The starting design was a 64-residue minibinder modelled against the strands and loops of the HutD protein from Rhodobacterales.

Target sequence: MRLIPYSRLVAAPWKNGGGETREIAVSPSGAGYDDFDWRLSIATIAEDGAFSAFPGIDRTLILLAGKGVAMRLGDQGEHVLQSGQRLQFAGEQIVQSRLLDGTVQDLNVMLRRDRMTAHIDTEPLQRRTVLDLGIGGGAIFVCEGQAVLSDGTVLGRWDTILSEADDMEQITLTGKAGLILIRFHPVPCA

Starting sequence: MEEKEITYKEFRKIFKKYKKNGSYTYEDGWVYFYFEKDGKKYVAYYYQPIGNAEDRKYYIKLYD

All structures and binding outcomes here were predicted in silico, not measured. Residues numbered up to 64 are the binder's, and those above 100 are the target's.

The binder's helix set Tyr8, Phe11, Arg12 and Phe15 against target Met168, while Tyr24, Val31 and Tyr46 on its strands met Ile135. A binder loop ran along the target, with Ala53 pairing backbones with Val130 and Arg56 forming a salt bridge with Asp132. Each step mutated the best design so far, called the template.

In step 1, the predicted affinity of Phe15Tyr/Val31Glu/Ile50Tyr improved. Tyr15 kept the packing on Ile135, Asp166 and Met168 and added a hydrogen bond to Asp166. Glu31 still lay against Ile135 but also bonded to its backbone, which a valine side chain cannot do. Tyr50, in the loop, found no steady partner, so the polar additions at 15 and 31 seemed the likelier explanation. This became the template.

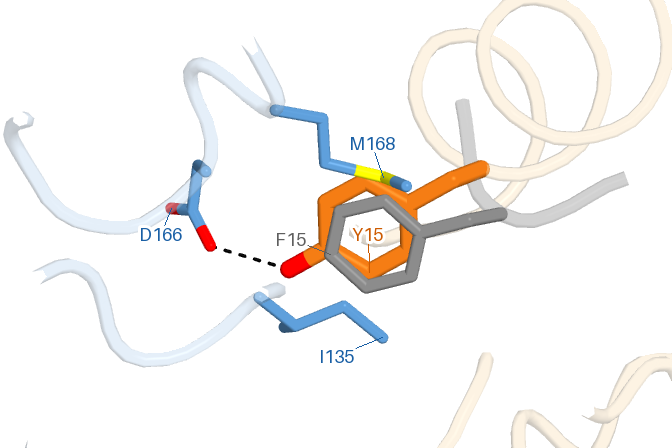
Phe15Tyr beside target Ile135, Asp166 and Met168, with the old side chain gray, the new one orange and target residues blue. In every panel, a dashed line is a polar contact in that particular model; the discussion ignores those that don't recur across predictions.

Against that template, Arg12Tyr/Tyr50Leu was computed to bind worse in step 2. Tyr12 still touched Met168 but lacked the arginine's hydrogen bond to the Asp167 backbone. Leu50 reached Asp121, though a hydrocarbon offers a carboxylate little.

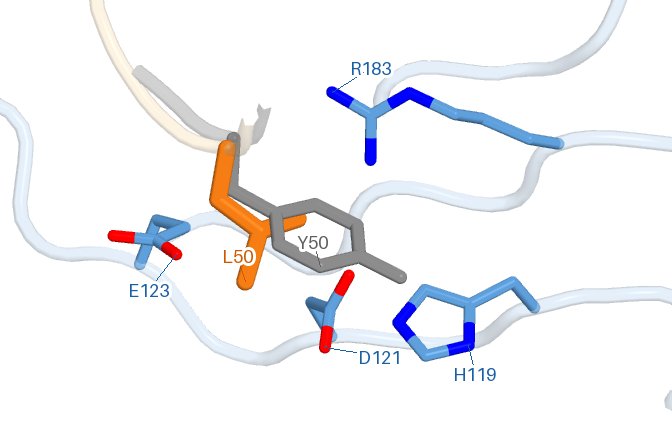
Tyr50Leu with target His119, Asp121, Glu123 and Arg183.

Step 3, Phe11Trp/Lys16Arg/Tyr26Val/Glu54Ile, gave a poorer predicted binder. On the helix, Trp11 found no new partner, and Arg16 bonded to the backbone of Asp167 instead of Asp166. The short Val26 hardly reached His185, and the uncharged Ile54 gave up a salt bridge with Arg128.

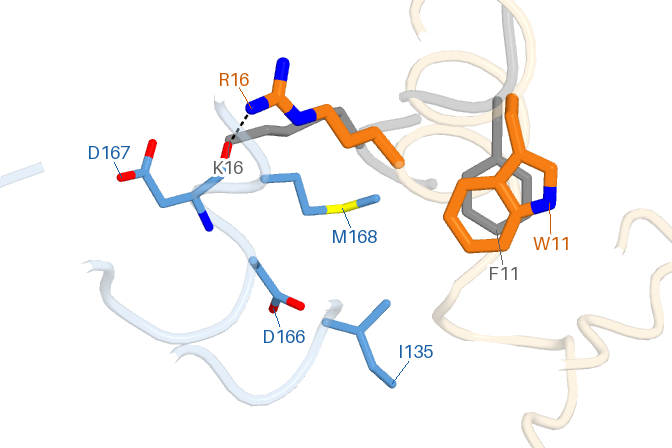
Lys16Arg and Phe11Trp near target Ile135, Asp166, Asp167 and Met168.

Step 4 evaluated Arg12Pro/Glu31Asp/Tyr50Ser/Tyr58Thr, which hurt modelled binding. Hydrogen bonds disappeared from position 12 to Asp167, from 31 to Ile135 and from 58 to Asp132, while Ser50 only grazed the target. Aspartate was probably too short to stand in for Glu31, and proline may have strained the helix.

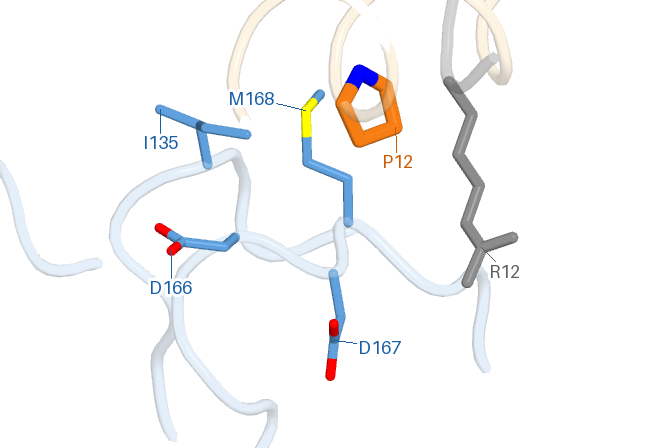
Arg12Pro with target Ile135, Asp166, Asp167 and Met168.

Checked in silico in step 5, Tyr15Gln/Lys16His/Tyr24Asn looked like a major downgrade. The variant could not be placed reliably, so only the old contacts offered clues. Both tyrosines had rested on Ile135, and Lys16 had bonded to the Asp166 backbone. Small amides would presumably cover that isoleucine poorly.

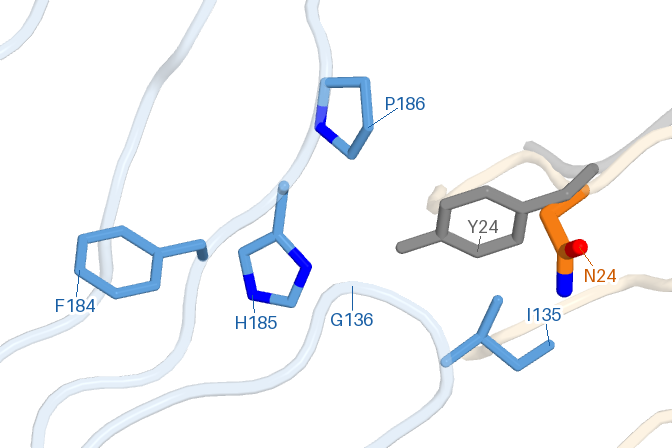
Tyr24Asn laid onto the template's pose, near target Ile135, His185 and Pro186.

The takeaway for Tyr15Met/Tyr26Gln/Glu31Leu/Glu54Asp, step 6, was that predicted binding deteriorated sharply. No dependable pose emerged. Methionine and leucine could not supply the side-chain hydrogen bonds to Asp166 and Ile135, Gln26 replaced a ring that had lain on His185, and Asp54 shortened the partner of Arg128.

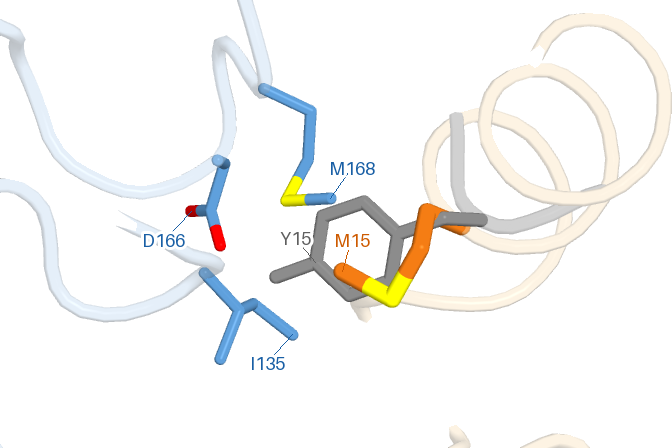
Tyr15Met beside target Ile135, Asp166 and Met168.

In step 7, the expected affinity of Tyr15Pro/Tyr46Leu/Gly51Ala/Tyr58Ile was severely compromised, and its placement was uncertain. Gly51 had been peripheral, but Tyr15 and Tyr46 had covered Met168 and Tyr58 had bonded to Asp132. Losing those tyrosines, or putting proline in the helix, could have been responsible.

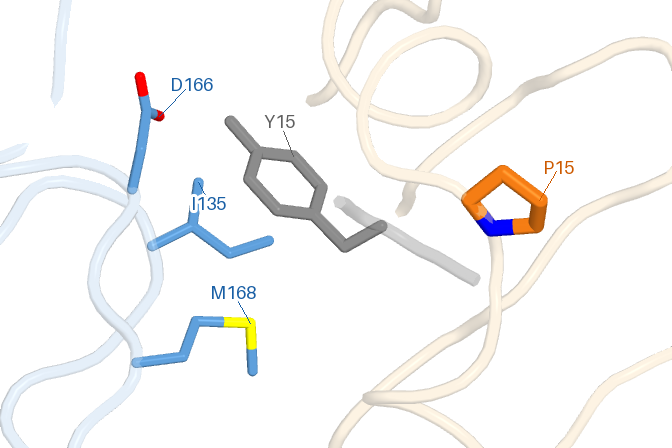
Tyr15Pro overlaid on the template's pose, with target Ile135, Asp166 and Met168.

Relative to the template, Tyr8Leu/Lys19Asn/Tyr26Thr/Asn52Trp was predicted to be far worse in step 8. Tyr8 and Asn52 had hydrogen-bonded to the backbones of Met168 and Val130, Tyr26 had leaned on His185, and Lys19 had only brushed Asp166. Without a trustworthy structure, the decisive change remained unclear.

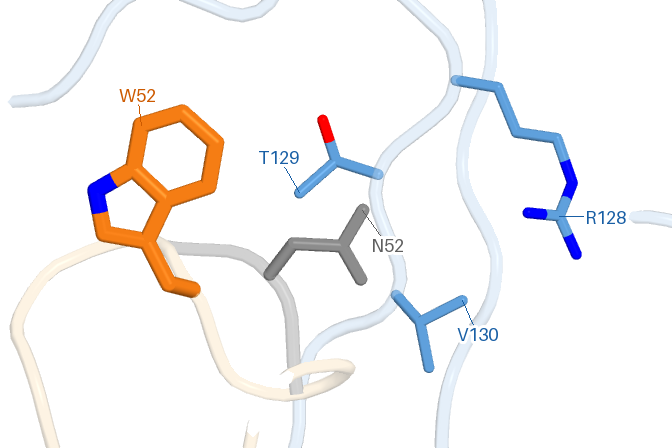
Asn52Trp laid onto the template's pose, beside target Arg128, Thr129 and Val130.

Step 9, Ala53Gly/Arg56Gly, made a much weaker predicted binder with no well-defined pose. Ala53 had nestled against Val130 and Leu131, and Arg56 had held Asp132. Glycines removed both side chains and probably loosened a loop that had paired with the target's backbone.

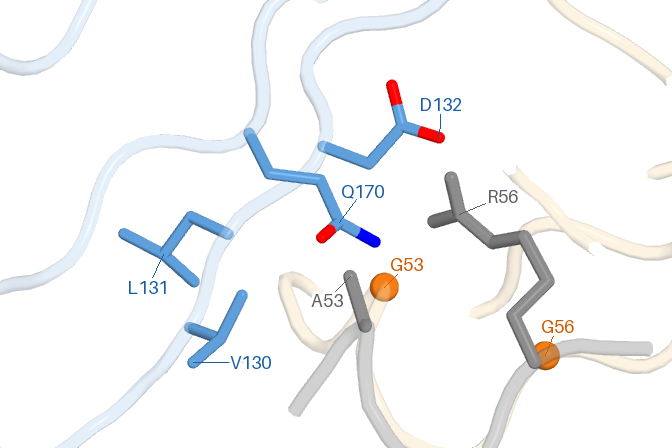
Ala53Gly and Arg56Gly with target Val130, Leu131, Asp132 and Gln170.

Step 10 assessed Lys19Met/Tyr24Glu/Glu31Met, which badly hurt computed binding and left the pose unresolved. Lys19 had made little contact. Glu24, however, put a charge where a ring had covered the nonpolar Ile135 and Pro186, and Met31 lacked the carboxylate suited to the Ile135 backbone. Either could have been costly.

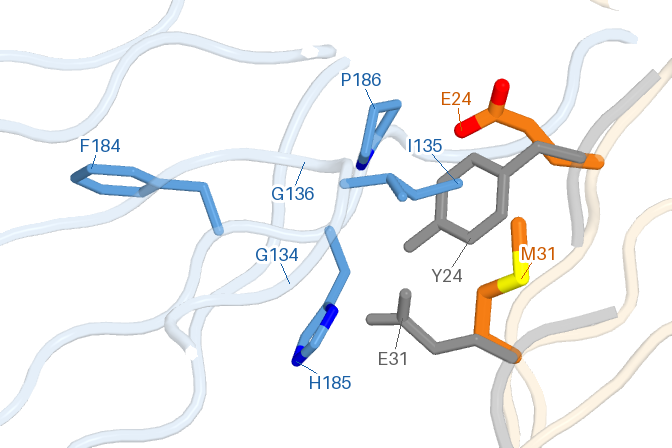
Tyr24Glu and Glu31Met near target Gly134, Ile135, His185 and Pro186.

Modelled in step 11, Pro49Met/Gly51Val looked like an upgrade. Both loop positions had scarcely met the target, but now Met49 rested on His119 and Val51 on Glu123, and Gln48 gained a hydrogen bond to His185. The larger side chains plausibly extended the interface across the target's strands. Both mutations entered the template.

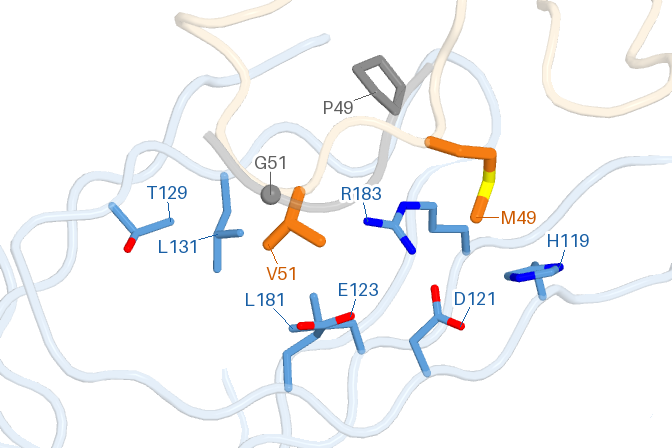
Gly51Val and Pro49Met with target His119, Glu123, Leu131 and Arg183.

For Tyr15Trp/Lys19Asn in step 12, the upshot was a steep fall in predicted binding. Trp15 kept Ile135 and bonded to the Ala165 backbone, but lost Asp166 and Met168. Asn19 remained as marginal as the lysine, which suggested that the bulkier ring fitted this site poorly.

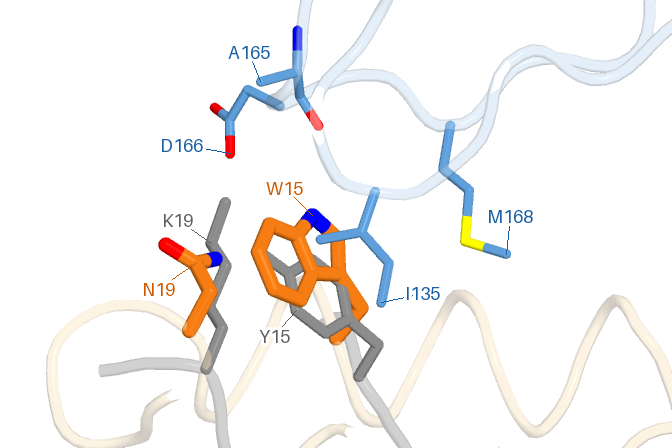
Tyr15Trp and Lys19Asn beside target Ile135, Ala165, Asp166 and Met168.

In step 13, the computed affinity of Gly22Ala/Trp30Tyr/Arg56Asn/Ile60Val improved. Asn56 replaced the salt bridge to Asp132 with a hydrogen bond and removed a positive charge near Arg183, perhaps easing repulsion. The other mutations made no steady target contact, though they could have acted through the fold. Tyr8, Tyr15 and Lys19 gained bonds to the backbones of Gln170, Ala165 and Asp166 respectively, while Tyr15 lost its bond to Asp166. All four mutations were carried forward.

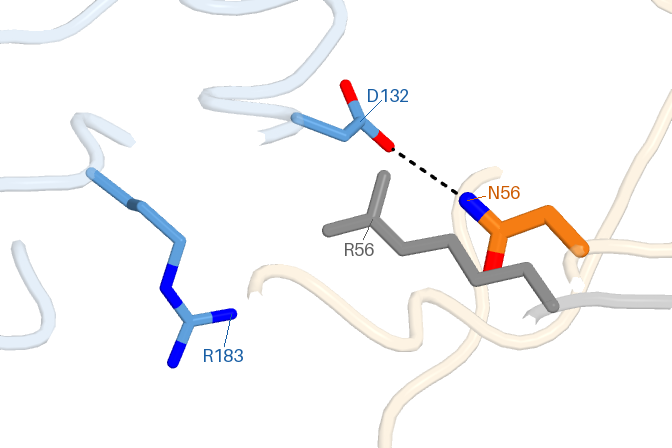
Arg56Asn with target Asp132 and Arg183.

Compared with this new template, Arg12Lys/Tyr15Thr/Gln48Asn/Tyr50Asn was predicted to bind worse in step 14. Tyr50 had by now settled against Leu181 and Arg183, bonding to Asp121, Glu123 and the Asp132 backbone, and Asn50 kept none of this. Thr15 only skimmed Met168 and Lys12 dropped the Asp167 bond, whereas Asn48 held on to Asp132 but not Arg183.

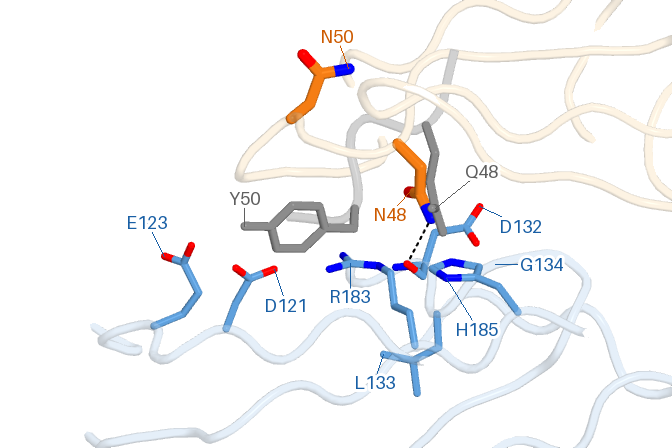
Gln48Asn and Tyr50Asn near target Asp121, Glu123, Asp132 and Arg183.

Step 15, Tyr8Lys/Phe11Trp/Glu31Trp/Asn52Gln, yielded a far worse binder in the model. Lys8 traded Gln170 for a salt bridge with Asp132, and Trp31 touched Ile135 without bonding to its backbone. Trp11 kept its partners and Gln52 paired with the Val130 backbone. These mixed changes did not readily explain so large a drop.

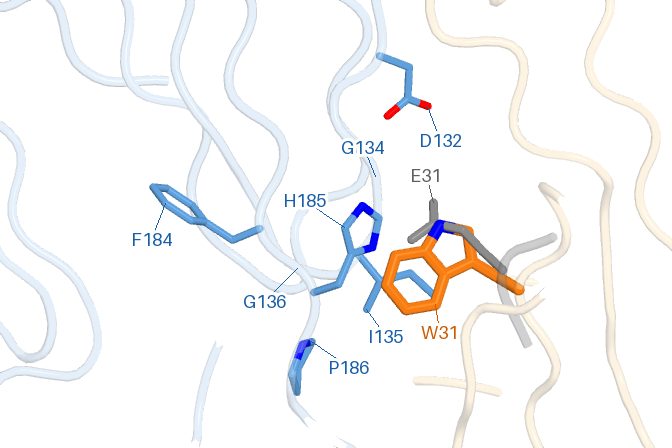
Glu31Trp with target Asp132, Ile135, Gly136 and His185.

Step 16 evaluated Arg12Lys/Glu31Val/Met49Glu/Tyr50Ile, which greatly harmed predicted binding. Ile50 retained the backbone pairing with Asp132 but had no hydroxyl for Asp121 and Glu123. Lys12 and Val31 lost the bonds to the Asp167 and Ile135 backbones, and Glu49 brought only a glancing contact with the like-charged Asp132.

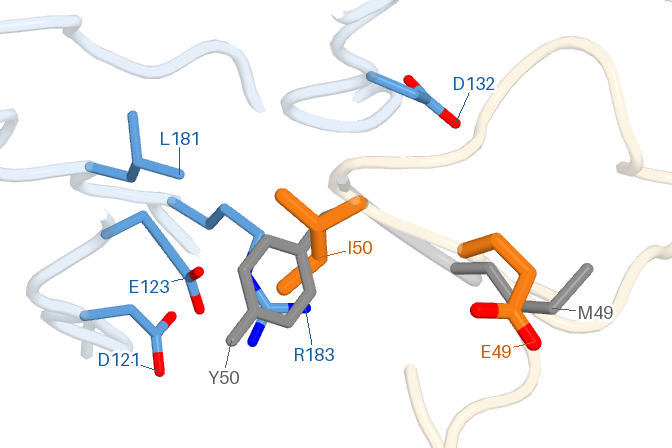
Tyr50Ile and Met49Glu beside target Asp121, Glu123, Asp132, Leu181 and Arg183.

Checked computationally in step 17, Tyr8Arg/Tyr50Gly looked like a large downgrade. Arg8 kept the bond to Met168 and the packing on Gln170, though not the bond to the latter. Gly50 retained only a faint touch on Arg183, making the missing Tyr50 ring the likelier cause.

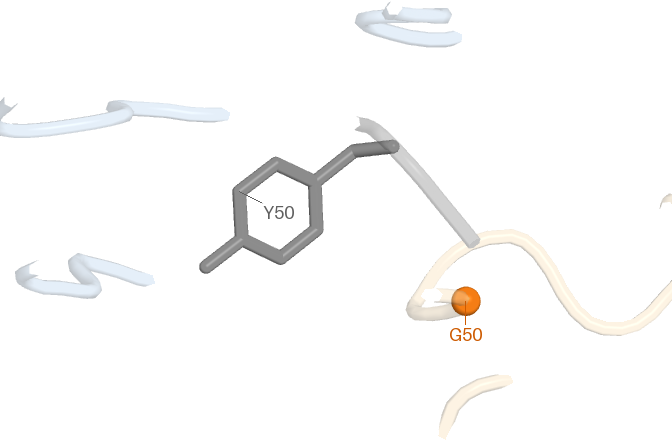
Tyr50Gly, with the old binder laid onto the new pose.

The takeaway for Arg12Lys/Glu31Val/Met49Leu, step 18, was that expected binding deteriorated. Lys12 again lay on Met168 without bonding to Asp167, and Val31 almost lost touch with Ile135. New packing between Leu49 and His119 apparently did not compensate.

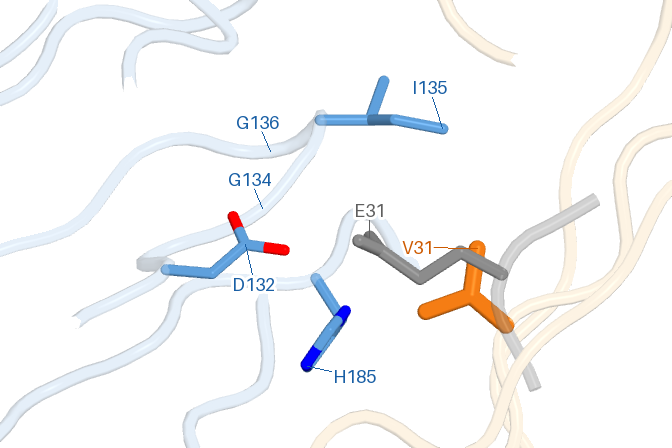
Glu31Val with target Asp132, Gly134, Ile135 and His185.

The best design was that of step 13, which had a confidently modelled interface and was predicted to bind far better than the start. It carried Phe15Tyr/Gly22Ala/Trp30Tyr/Val31Glu/Pro49Met/Ile50Tyr/Gly51Val/Arg56Asn/Ile60Val.

Final sequence: MEEKEITYKEFRKIYKKYKKNASYTYEDGYEYFYFEKDGKKYVAYYYQMYVNAEDNKYYVKLYD

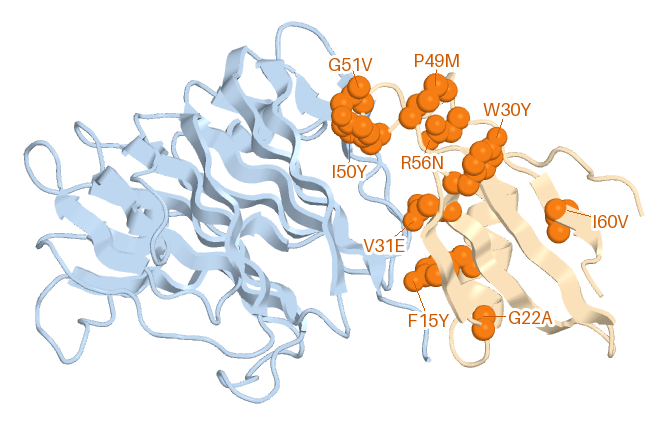
The final complex, with the target pale blue, the binder pale orange and side chains that differ from the start as orange spheres.

Because mutations always came in groups, single-position preferences remained inferences. Around target Ile135 and Met168, the predictions favored aromatic cover from Phe11, Tyr15, Tyr24 and Tyr46, along with hydrogen bonds to the target's backbone from Tyr8, Arg12, Tyr15 and Glu31. Along the target's strands, they favored Tyr50 facing Asp121 and Glu123, a compact nonpolar Val51, Ala53 paired with Val130 and the Tyr26 ring on His185. A neutral Asn56 suited Asp132, where Arg183 lay close by. The predictions argued against replacing Tyr15 with either a nonaromatic residue or tryptophan, making position 31 shorter or nonpolar, giving up Arg12, Tyr24 or Tyr50, and putting proline in the helix or glycine in the contact loop.